Target, the transcriptional activator RfaH from Vibrio scophthalmi (possibly a single domain): MDEIYSASSDCKRWFLVRCKSKQEQRASLNFSNQMITSYYPTIGVLKTSRGKTTLKQEALFPGYLFVHLDISSNYASKVNNTFGVYGFVNFAGKPQMVIA

Starting antibody Fv: VH: QVQLQQSDAELVKPGASVKISCKASGYTFIRYEMHWVKQKPEQGLEWIGYIPPYFGLIKYNEKFKGKATLTADKSSSTAYMQLNSLTSEDSAVYFCKMQYPDYWGQGTTLTVSS VL: DIVMTQSQKFMSTSLGNRVSVTCKASQNIYSDLAWFQQKPGQSPKTLIYSASTRHSGVPDRFTGSGSGTDFTLTINNVQSEDLAEYFCQQEYQPNGTFGGGTKLEIK

Modelled complex:
């Protein structure tokens, strides 16, 4: 019967994805179009130029995004085929799960 | 200012191994990929592989598996490339490169000569 | 592997001229192409990524264009410091193959 709806919606986890150089925005847009939530973490960096210091936001890991999905779903294979994306960051041959 | 300082030129005999270093400064080493590129005068540039940020597996161009070994010492912000079983085909200039934003090391010339 | 071909190995021009360096991919790489400049005795420097986006600090006279299999780096108002070799690299696959290079000489 239709037991799948509850289980699949509760099984989403965060995974790390490597993007093509400078294509994180393209990848994020393409994930959004596929109804895949993505996250691009930033860190504040103090920058001083000619005596003026400002707080500037930079990517924590440039070239990388986090995606929130159920890895057992068919959406996982779609990540690897998304424009702007090289694929999942694997550990020991499997997608590396992270906690946001 | 980002700086990548590579080790000095090497002259070695066939069959030996060499370890080239790339010391990084001016940025947080573990936040960025470190790439290695081979340049021969008549054959141009070839990508060797990269050391990922803090997480993930080192990736190699298939052509360099078994030839090159990439390592890093996070405490000294230094990347290394070891080249094994050297032949004259390994004579080249080798570059390390921080990826995104791109910064290149000055290059290390390797000459394999009998 | 994706083969990147720069059919012009050598080009010669004069100061102030416009030159175009071409690069052809063996398959569709969309816009996943970078351009590099290497001056004599120096390391490479990234000029263009994603076919047309200039890297920070690159003068406006360097422009990239093209998509699919055919790409062009155009240098307007050539300056003496533009004496260099220019390489393309595909960014479509992780193994990032390079073109053979084009040497620009300035008379």
């Amino acid at each position: 019967m239709d037991e799948i709806y509850s289980a699949s919606s509760d099984c989403k986890r965060w995974f790390l994805v490597r993007c093509k150089s400078k294509q994180e925005q393209r990848a994020s847009l393409n994930f959004s179009n596929q109804m895949i939530t993505s996250y691009y973490p930033t860190i504040g960096v103090l920058k001083t130029s000619r005596g003026k210091t400002t707080l500037k936001q930079e990517a924590l890991f440039p070239g990388y995004l986090f995606v929130h999905l159920d890895i057992s779903s068919n959406y996982a294979s779609k990540v690897n085929n998304t424009f702007g994306v090289y694929g999942f960051v694997n550990f020991a041959g499997k997608p590396q799960m992270v906690i946001a | 200012q980002v700086q990548l300082q590579q080790s000095d030129a090497e002259l070695v005999k066939p069959g030996a191994s060499v370890k080239i270093s790339c010391k990084a400064s001016g940025y947080t080493f573990i936040r960025y990929e470190m790439h290695w590129v081979k340049q021969k005068p008549e054959q141009g540039l070839e990508w060797i592989g990269y050391i990922p940020p803090y997480f993930g597996l080192i990736k190699y161009n298939e052509k360099f598996k078994g030839k090159a070994t990439l390592t890093a010492d996070k405490s000294s912000s230094t990347a290394y490339m070891q080249l094994n079983s050297l032949t004259s085909e390994d004579s080249a200039v080798y570059f390390c490169k921080m990826q995104y934003p791109d910064y290149w090391g000055q290059g290390t010339t390797l000459t394999v000569s009998s | 592997d994706i083969v990147m071909t720069q059919s012009q190995k050598f080009m010669s021009t004069s100061l102030g001229n416009r030159v175009s360096v071409t690069c052809k991919a063996s398959q569709n790489i969309y816009s996943d192409l970078a351009w590099f400049q290497q001056k004599p005795g120096q390391s490479p420097k990234t000029l263009i990524y994603s076919a047309s986006t200039r890297h920070s600090g690159v003068p406006d006279r360097f422009t990239g264009s093209g998509s699919g299999t055919d790409f062009t780096l155009t240098i307007n108002n050539v300056q003496s410091e533009d004496l260099a070799e220019y390489f393309c690299q595909q960014e479509y696959q992780p193994n990032g193959t390079f073109g053979g290079g084009t040497k620009l000489e300035i008379k």

The site combines a hydrophobic patch (Leu16, Phe61, Pro62, Tyr64, Phe66) with a largely basic stretch (Arg18, Lys20, Lys22), flanked by Glu24, Glu58 and Tyr86. Binder residues carry H: or L: for the heavy or light chain, target residues have no prefix, and numbering is sequential along each chain. All structures and binding effects here are computed predictions, and none is an experimental measurement. Each trial is built on and compared with the current lead, initially the starting design.

Trial 1 combines H:P53S with L:P94V, and predicted binding is greatly reduced. In the lead, H:Pro53 rests against Phe61 and Tyr64, and L:Pro94 against Tyr86. Replacing prolines can loosen loops, and serine offers aromatic rings little nonpolar surface. The variant cannot be placed reliably on the target, so its contacts are unknown.

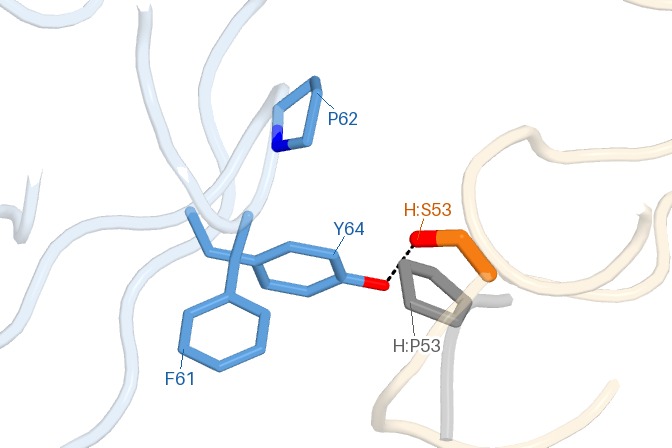
H:P53S beside Phe61, Pro62 and Tyr64, with the old side chain in gray, the new one in orange and target residues in blue. Dashes in these pictures mark polar contacts in a single prediction; some don't hold up in repeat predictions, and the text doesn't count them.

Trial 2, H:P53F with L:S50N, is far less likely to bind, by the model. L:Ser50 only grazes Ser21 and Gln23, while H:Pro53 lies against the aromatic patch. No dependable binding mode emerges. Since both a small polar and a large nonpolar replacement fare badly, proline's shape may matter, although neither is tested alone.

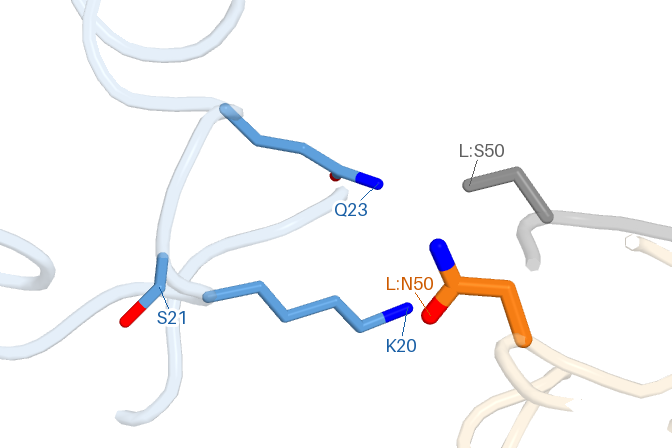
L:S50N with Lys20, Ser21 and Gln23.

In trial 3, H:R31F and L:Y30D give a large predicted loss. H:Arg31 hydrogen-bonds to the backbone of Ala59 and Leu60 and lies against Phe61, and phenylalanine cannot supply those bonds. Aspartate meanwhile replaces the L:Tyr30 ring that meets Phe83. Either change could explain why the variant finds no settled position.

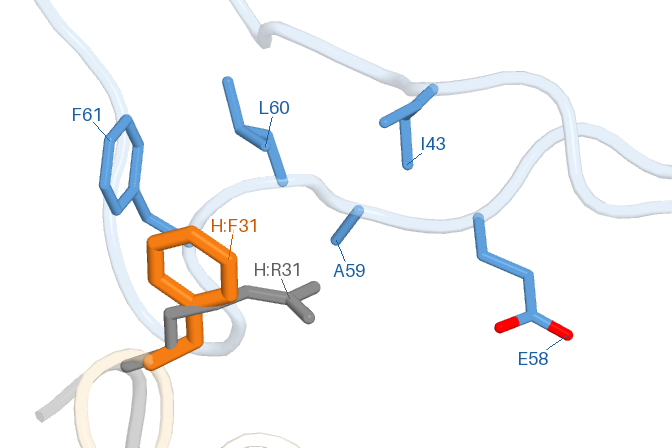
H:R31F with Ile43, Glu58, Ala59, Leu60 and Phe61.

Trial 4 pairs H:R31F with L:Q93F and is expected to be a much weaker binder. L:Gln93 has only a glancing contact with Tyr86, and the new complex is too uncertain to interpret. The repeated result casts suspicion on the removal of the arginine's hydrogen bonds.

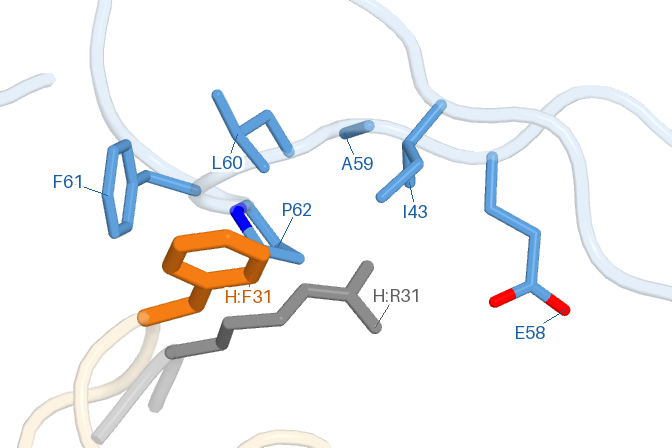
H:R31F, laid onto the earlier design's pose, with Ile43, Glu58, Ala59, Leu60, Phe61 and Pro62.

The edits of trial 5, H:E33Q and H:Y100L, are together expected to hurt badly. H:Glu33 forms a salt bridge with Arg18 and a hydrogen bond with Tyr64. H:Tyr100 lies along Lys22, Glu24, Pro62 and Gly63 and hydrogen-bonds to Glu24. Glutamine gives up the charge and leucine the ring and hydroxyl, which may be why the model cannot dock the variant convincingly.

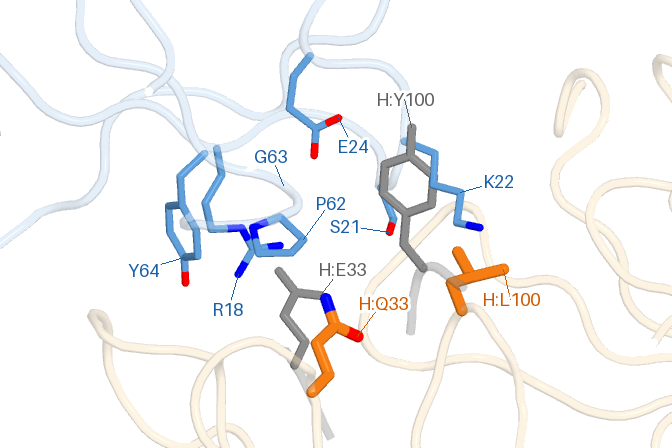
H:Y100L and H:E33Q with Arg18, Ser21, Lys22, Glu24, Pro62, Gly63 and Tyr64.

With H:G56Y and L:P94I in trial 6, predicted binding is reduced. H:Gly56 skims Val89, Asn90 and Gln96, where a tyrosine might crowd the target or strain the loop. Isoleucine replaces the proline that meets Tyr86. The variant's placement is unreliable, leaving the cause open.

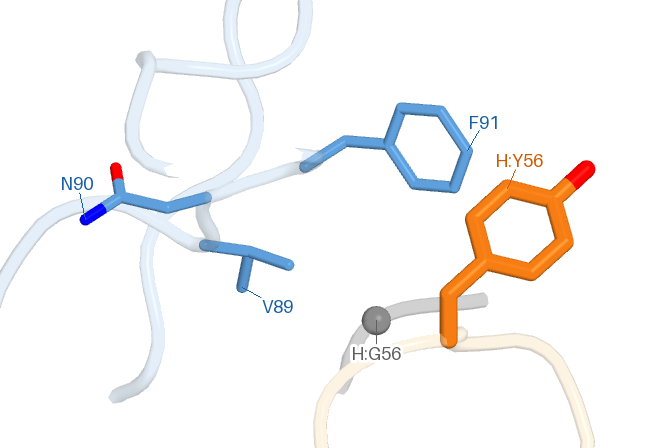
H:G56Y, laid onto the earlier design's pose, with Val89, Asn90 and Phe91.

Trial 7 makes H:R31F and H:F55L, for a large predicted loss. H:Phe55 sits against Leu16, Phe61 and Tyr64, and leucine, though hydrophobic, has less surface and no flat ring. The arginine's backbone contacts are also forfeited, and no credible complex is found.

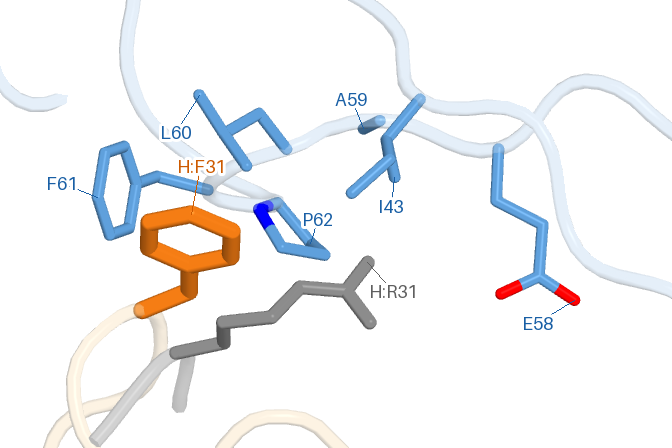
H:R31F, laid onto the earlier design's pose, with Ile43, Glu58, Ala59, Leu60, Phe61 and Pro62.

Trial 8, H:R31F with H:Y100K, is much less likely to bind, by the model. Lysine could in principle pair with Glu24, but it lacks the ring that covers Pro62 and Gly63 and would bring positive charge near Lys22. With no trustworthy structure, its effect cannot be separated from that of losing H:Arg31.

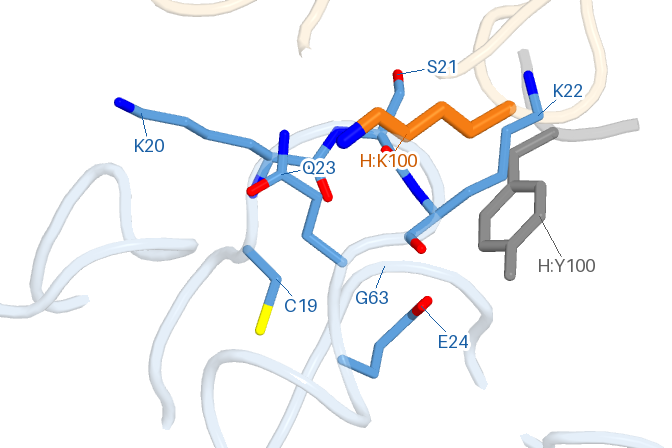
H:Y100K, laid onto the earlier design's pose, with the stretch from Cys19 to Glu24 and with Gly63.

For trial 9, H:Y50I and L:Y49N, predicted binding is essentially unchanged. The tyrosines lie against Arg18 and Lys22 respectively, and neither replacement keeps a stable contact. Elsewhere, H:Phe55 reaches Phe66, H:Leu57 reaches Val89 and L:Pro94 reaches Arg18. H:Arg31 leaves Phe61, H:Pro53 leaves Tyr64, and H:Tyr100 loses its bond to Glu24. These shifts may offset one another, and the starting design remains the current lead.

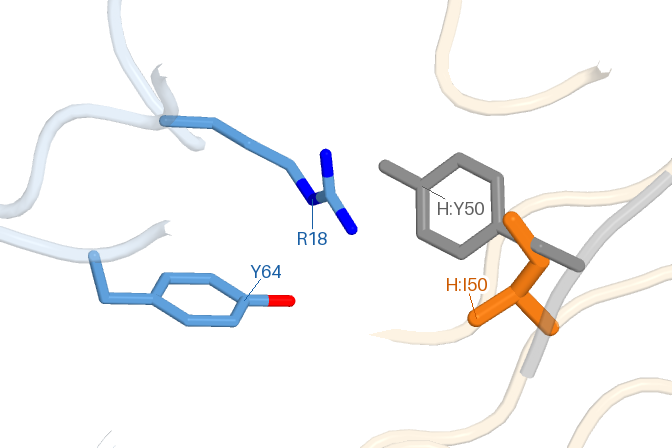
H:Y50I with Arg18 and Tyr64.

Trial 10 introduces H:P101D and L:Q93T, and predicted binding is improved. H:Pro101 has no lasting contact with the target, whereas the aspartate forms a salt bridge with Lys22. The backbone of neighbouring H:Tyr100 also gains a hydrogen bond to that lysine. L:Thr93 merely brushes Tyr86, as the glutamine does, so the new charge pair is the likelier explanation. Both edits enter the current lead.

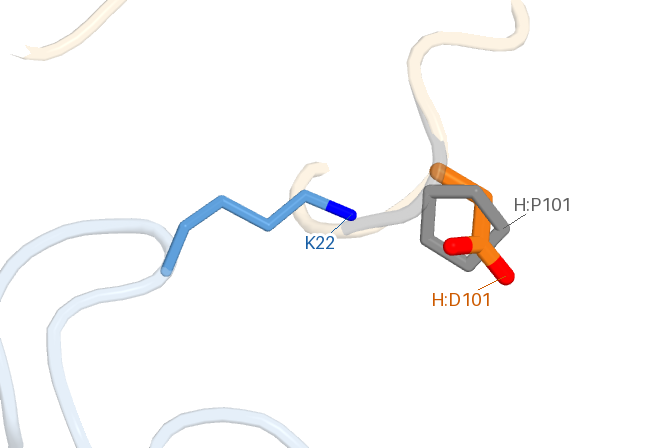
H:P101D with Lys22.

In trial 11, H:R31Q with H:Y32W is expected to hurt severely. In the current lead, H:Arg31 adds a salt bridge with Glu58 to its earlier contacts, and H:Tyr32 rests on Pro62. Glutamine can donate hydrogen bonds but is shorter and uncharged, while tryptophan may be too bulky. The model settles on no clear arrangement.

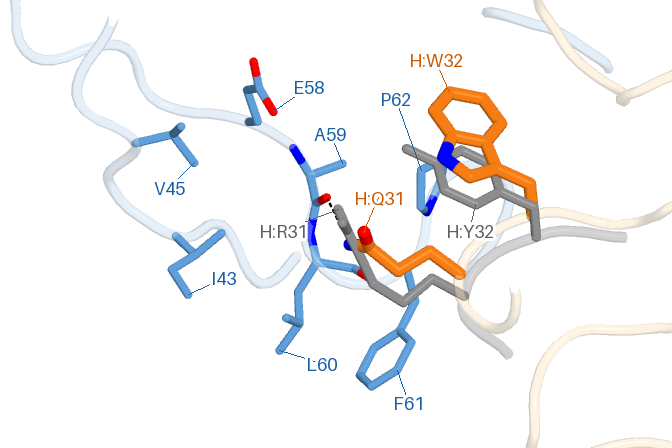
H:R31Q and H:Y32W with Ile43, Val45 and the stretch from Glu58 to Pro62.

Trial 12, H:E33I with H:Y50Q, yields a large predicted loss. Isoleucine still touches Arg18 and Tyr64 but loses the glutamate's salt bridge and hydrogen bond. H:Gln50 retains the hydrogen bond that the tyrosine makes to Arg18 in this lead, without the packing. H:Pro53 leaves Phe61 and Tyr64, and H:Arg31 leaves Phe61. New contacts from H:Tyr32 to Glu58, H:Tyr54 to Phe61 and H:Leu57 to Val89 do not compensate. Since H:Tyr50 is replaced without net cost in trial 9, losing the acid is the more probable cause.

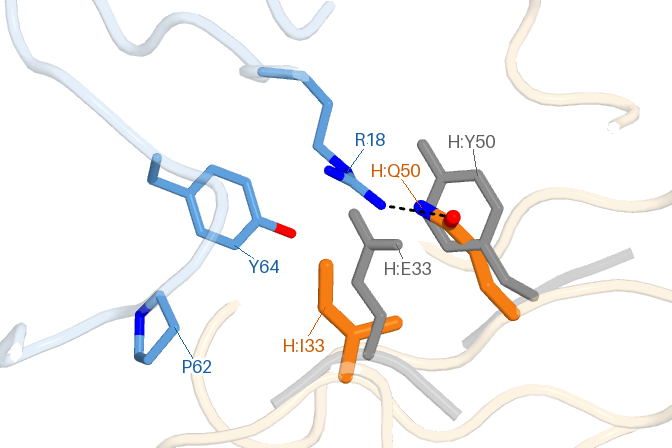
H:E33I and H:Y50Q with Arg18, Pro62 and Tyr64.

Carrying H:R31L and H:F55I, the design of trial 13 is expected to be a far weaker binder. Leucine cannot pair with Glu58 or bond to the target backbone, and branched isoleucine probably covers Leu16, Phe61 and Tyr64 less well than a ring. Its position on the target is unresolved.

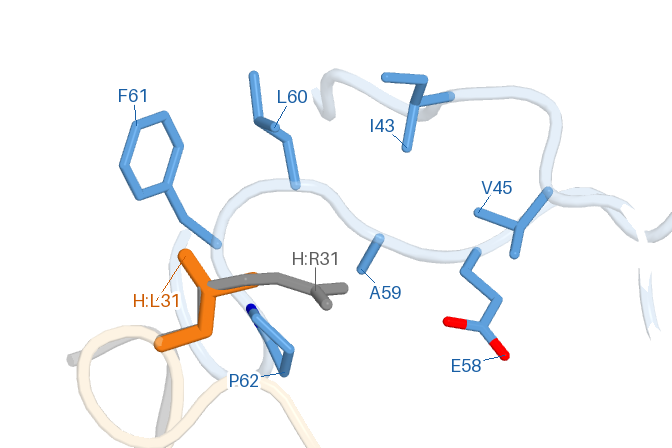
H:R31L with Ile43, Val45 and the stretch from Glu58 to Pro62.

Trial 14 combines H:L57I and L:P94E and is more likely to bind, by the model. L:Glu94 keeps the proline's packing against Tyr86 and adds a salt bridge with Arg18, which valine and isoleucine could not offer. At H:57, contact moves from Asn90 and Phe91 to Val89 and Gln96. H:Tyr54 also meets Phe61, while H:Tyr100 loses touch with Gly63. A further acid at Arg18 plausibly helps, though the edits are not separated. This design becomes the current lead.

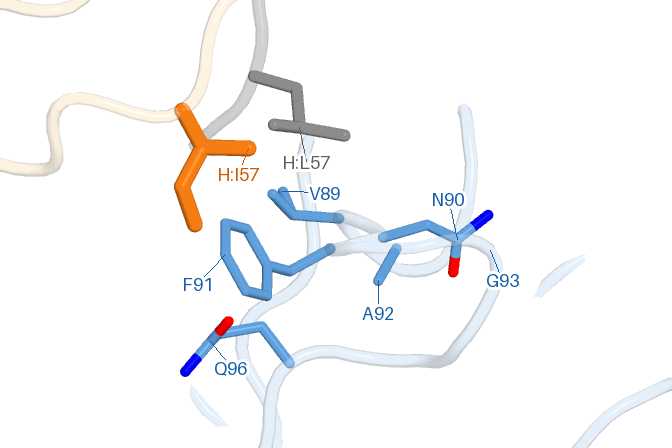
H:L57I with Val89, Asn90, Phe91, Ala92, Gly93 and Gln96.

Predicted binding is sharply reduced in trial 15, which makes H:Y50R and H:F55R. H:Tyr50 packs against and hydrogen-bonds to Arg18, which an arginine would tend to repel. H:Phe55, now touching Phe66 as well as Leu16, Phe61 and Tyr64, gives way to a charged side chain poorly suited to that patch. Both explanations are inferences, as the variant has no well-defined placement.

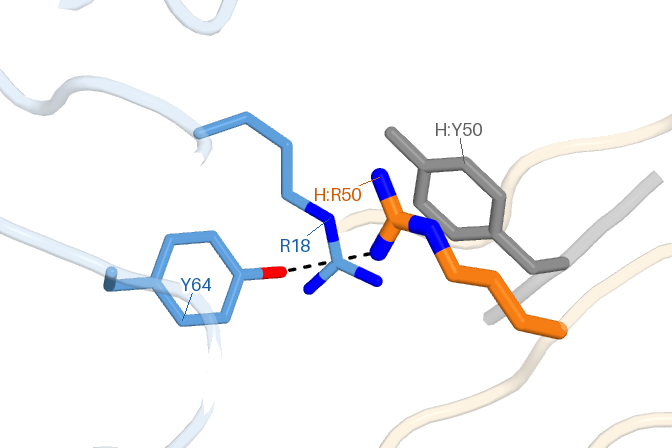
H:Y50R with Arg18 and Tyr64.

Trial 16, L:S50V with L:E91D, gives a predicted loss. Valine gains packing against Gln23, where the serine has no persistent contact. L:Glu91 hydrogen-bonds to Tyr86 through its own backbone, and the shorter aspartate also bonds to Tyr86. The contacts do not explain this outcome.

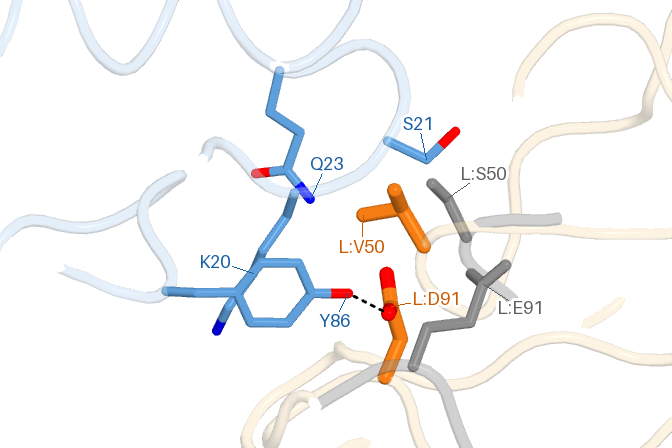
L:E91D and L:S50V with Lys20, Ser21, Gln23 and Tyr86.

In trial 17, H:R31Y and H:Y32F are expected to hurt greatly. H:Phe32 rests on Pro62 just as the tyrosine does. H:Tyr31 packs against Leu60 and Phe61, but the arginine's salt bridge with Glu58 and its bonds to the Ala59 and Leu60 backbone disappear. Packing apparently cannot replace these polar contacts, consistent with the other substitutions at H:31.

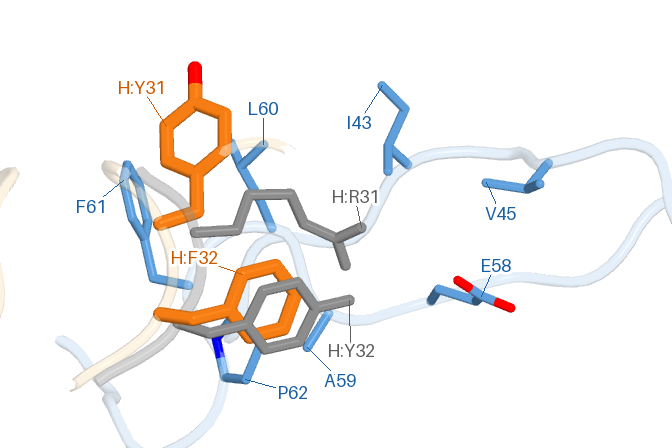
H:R31Y and H:Y32F with Ile43, Val45 and the stretch from Glu58 to Pro62.

Trial 18 makes H:Q99R and L:Y30N, for a predicted gain. H:Gln99 scarcely reaches Ser21, whereas the longer arginine hydrogen-bonds to it and to the backbone of Cys19. H:Tyr100 regains Gly63 and bonds to its backbone, while losing its packing on Lys22. L:Asn30 only grazes Phe83, and L:Tyr30 has no stable contact in the preceding lead. The new hydrogen bonds seem to outweigh placing a positive charge near Arg18, perhaps because H:Glu33 and L:Glu94 temper the repulsion. Both edits are kept.

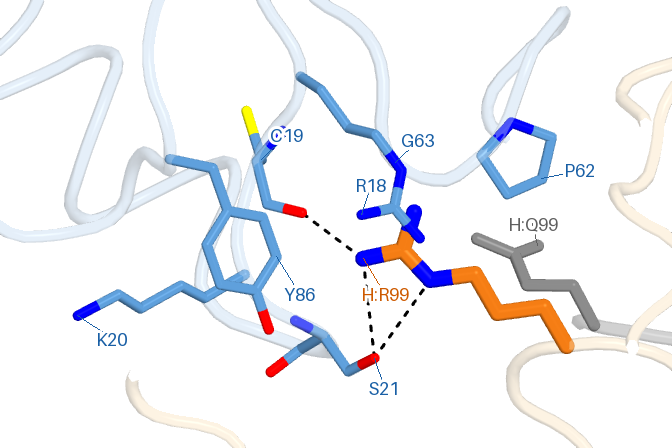
H:Q99R with Arg18, Cys19, Lys20, Ser21, Pro62, Gly63 and Tyr86.

The best design overall is that of trial 18, carrying H:L57I, H:Q99R, H:P101D, L:Y30N, L:Q93T and L:P94E. Its interface is modelled with confidence, and it is expected to be a much stronger binder than the starting design.

Final Fv: VH: QVQLQQSDAELVKPGASVKISCKASGYTFIRYEMHWVKQKPEQGLEWIGYIPPYFGIIKYNEKFKGKATLTADKSSSTAYMQLNSLTSEDSAVYFCKMRYDDYWGQGTTLTVSS VL: DIVMTQSQKFMSTSLGNRVSVTCKASQNINSDLAWFQQKPGQSPKTLIYSASTRHSGVPDRFTGSGSGTDFTLTINNVQSEDLAEYFCQQEYTENGTFGGGTKLEIK

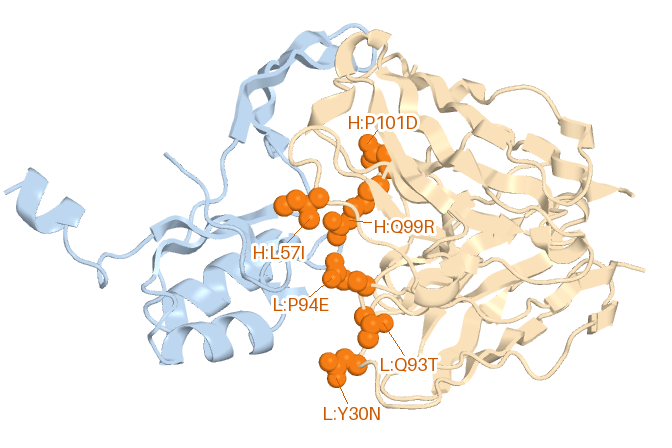
The whole final complex, with the target in pale blue, the binder in pale orange and side chains that differ from the start as orange spheres.

Because every trial changes a pair of residues, preferences at single positions remain inferences. The predictions favor acids facing the target's basic stretch: H:Glu33 and L:Glu94 at Arg18, and L:Asp32, which is never varied, at Lys20. H:Asp101 arrives with a predicted gain and a salt bridge to Lys22, although that bridge is not among the final design's contacts. The predictions also favor arginine where it can hydrogen-bond to the target backbone, at H:31 beside Glu58, Ala59 and Leu60, and at H:99 beside Cys19 and Ser21.

Aromatic side chains carry much of the remaining modelled interface. H:Phe55 covers the hydrophobic patch, H:Tyr54 meets Phe61, H:Tyr32 rests on Pro62, and H:Tyr100 combines packing with bonds to Glu24 and Gly63. H:Ile57 adds contact at Val89 and Gln96, and L:Glu91 holds Tyr86 through its backbone. The tyrosines at H:50 and L:49 appear more replaceable.

The predictions argue against replacing H:Arg31 or H:Pro53, neutralizing H:Glu33, or removing the rings at H:55 and H:100. They also caution against bulk at H:56 and against positive charge near Arg18 that brings no compensating hydrogen bonds.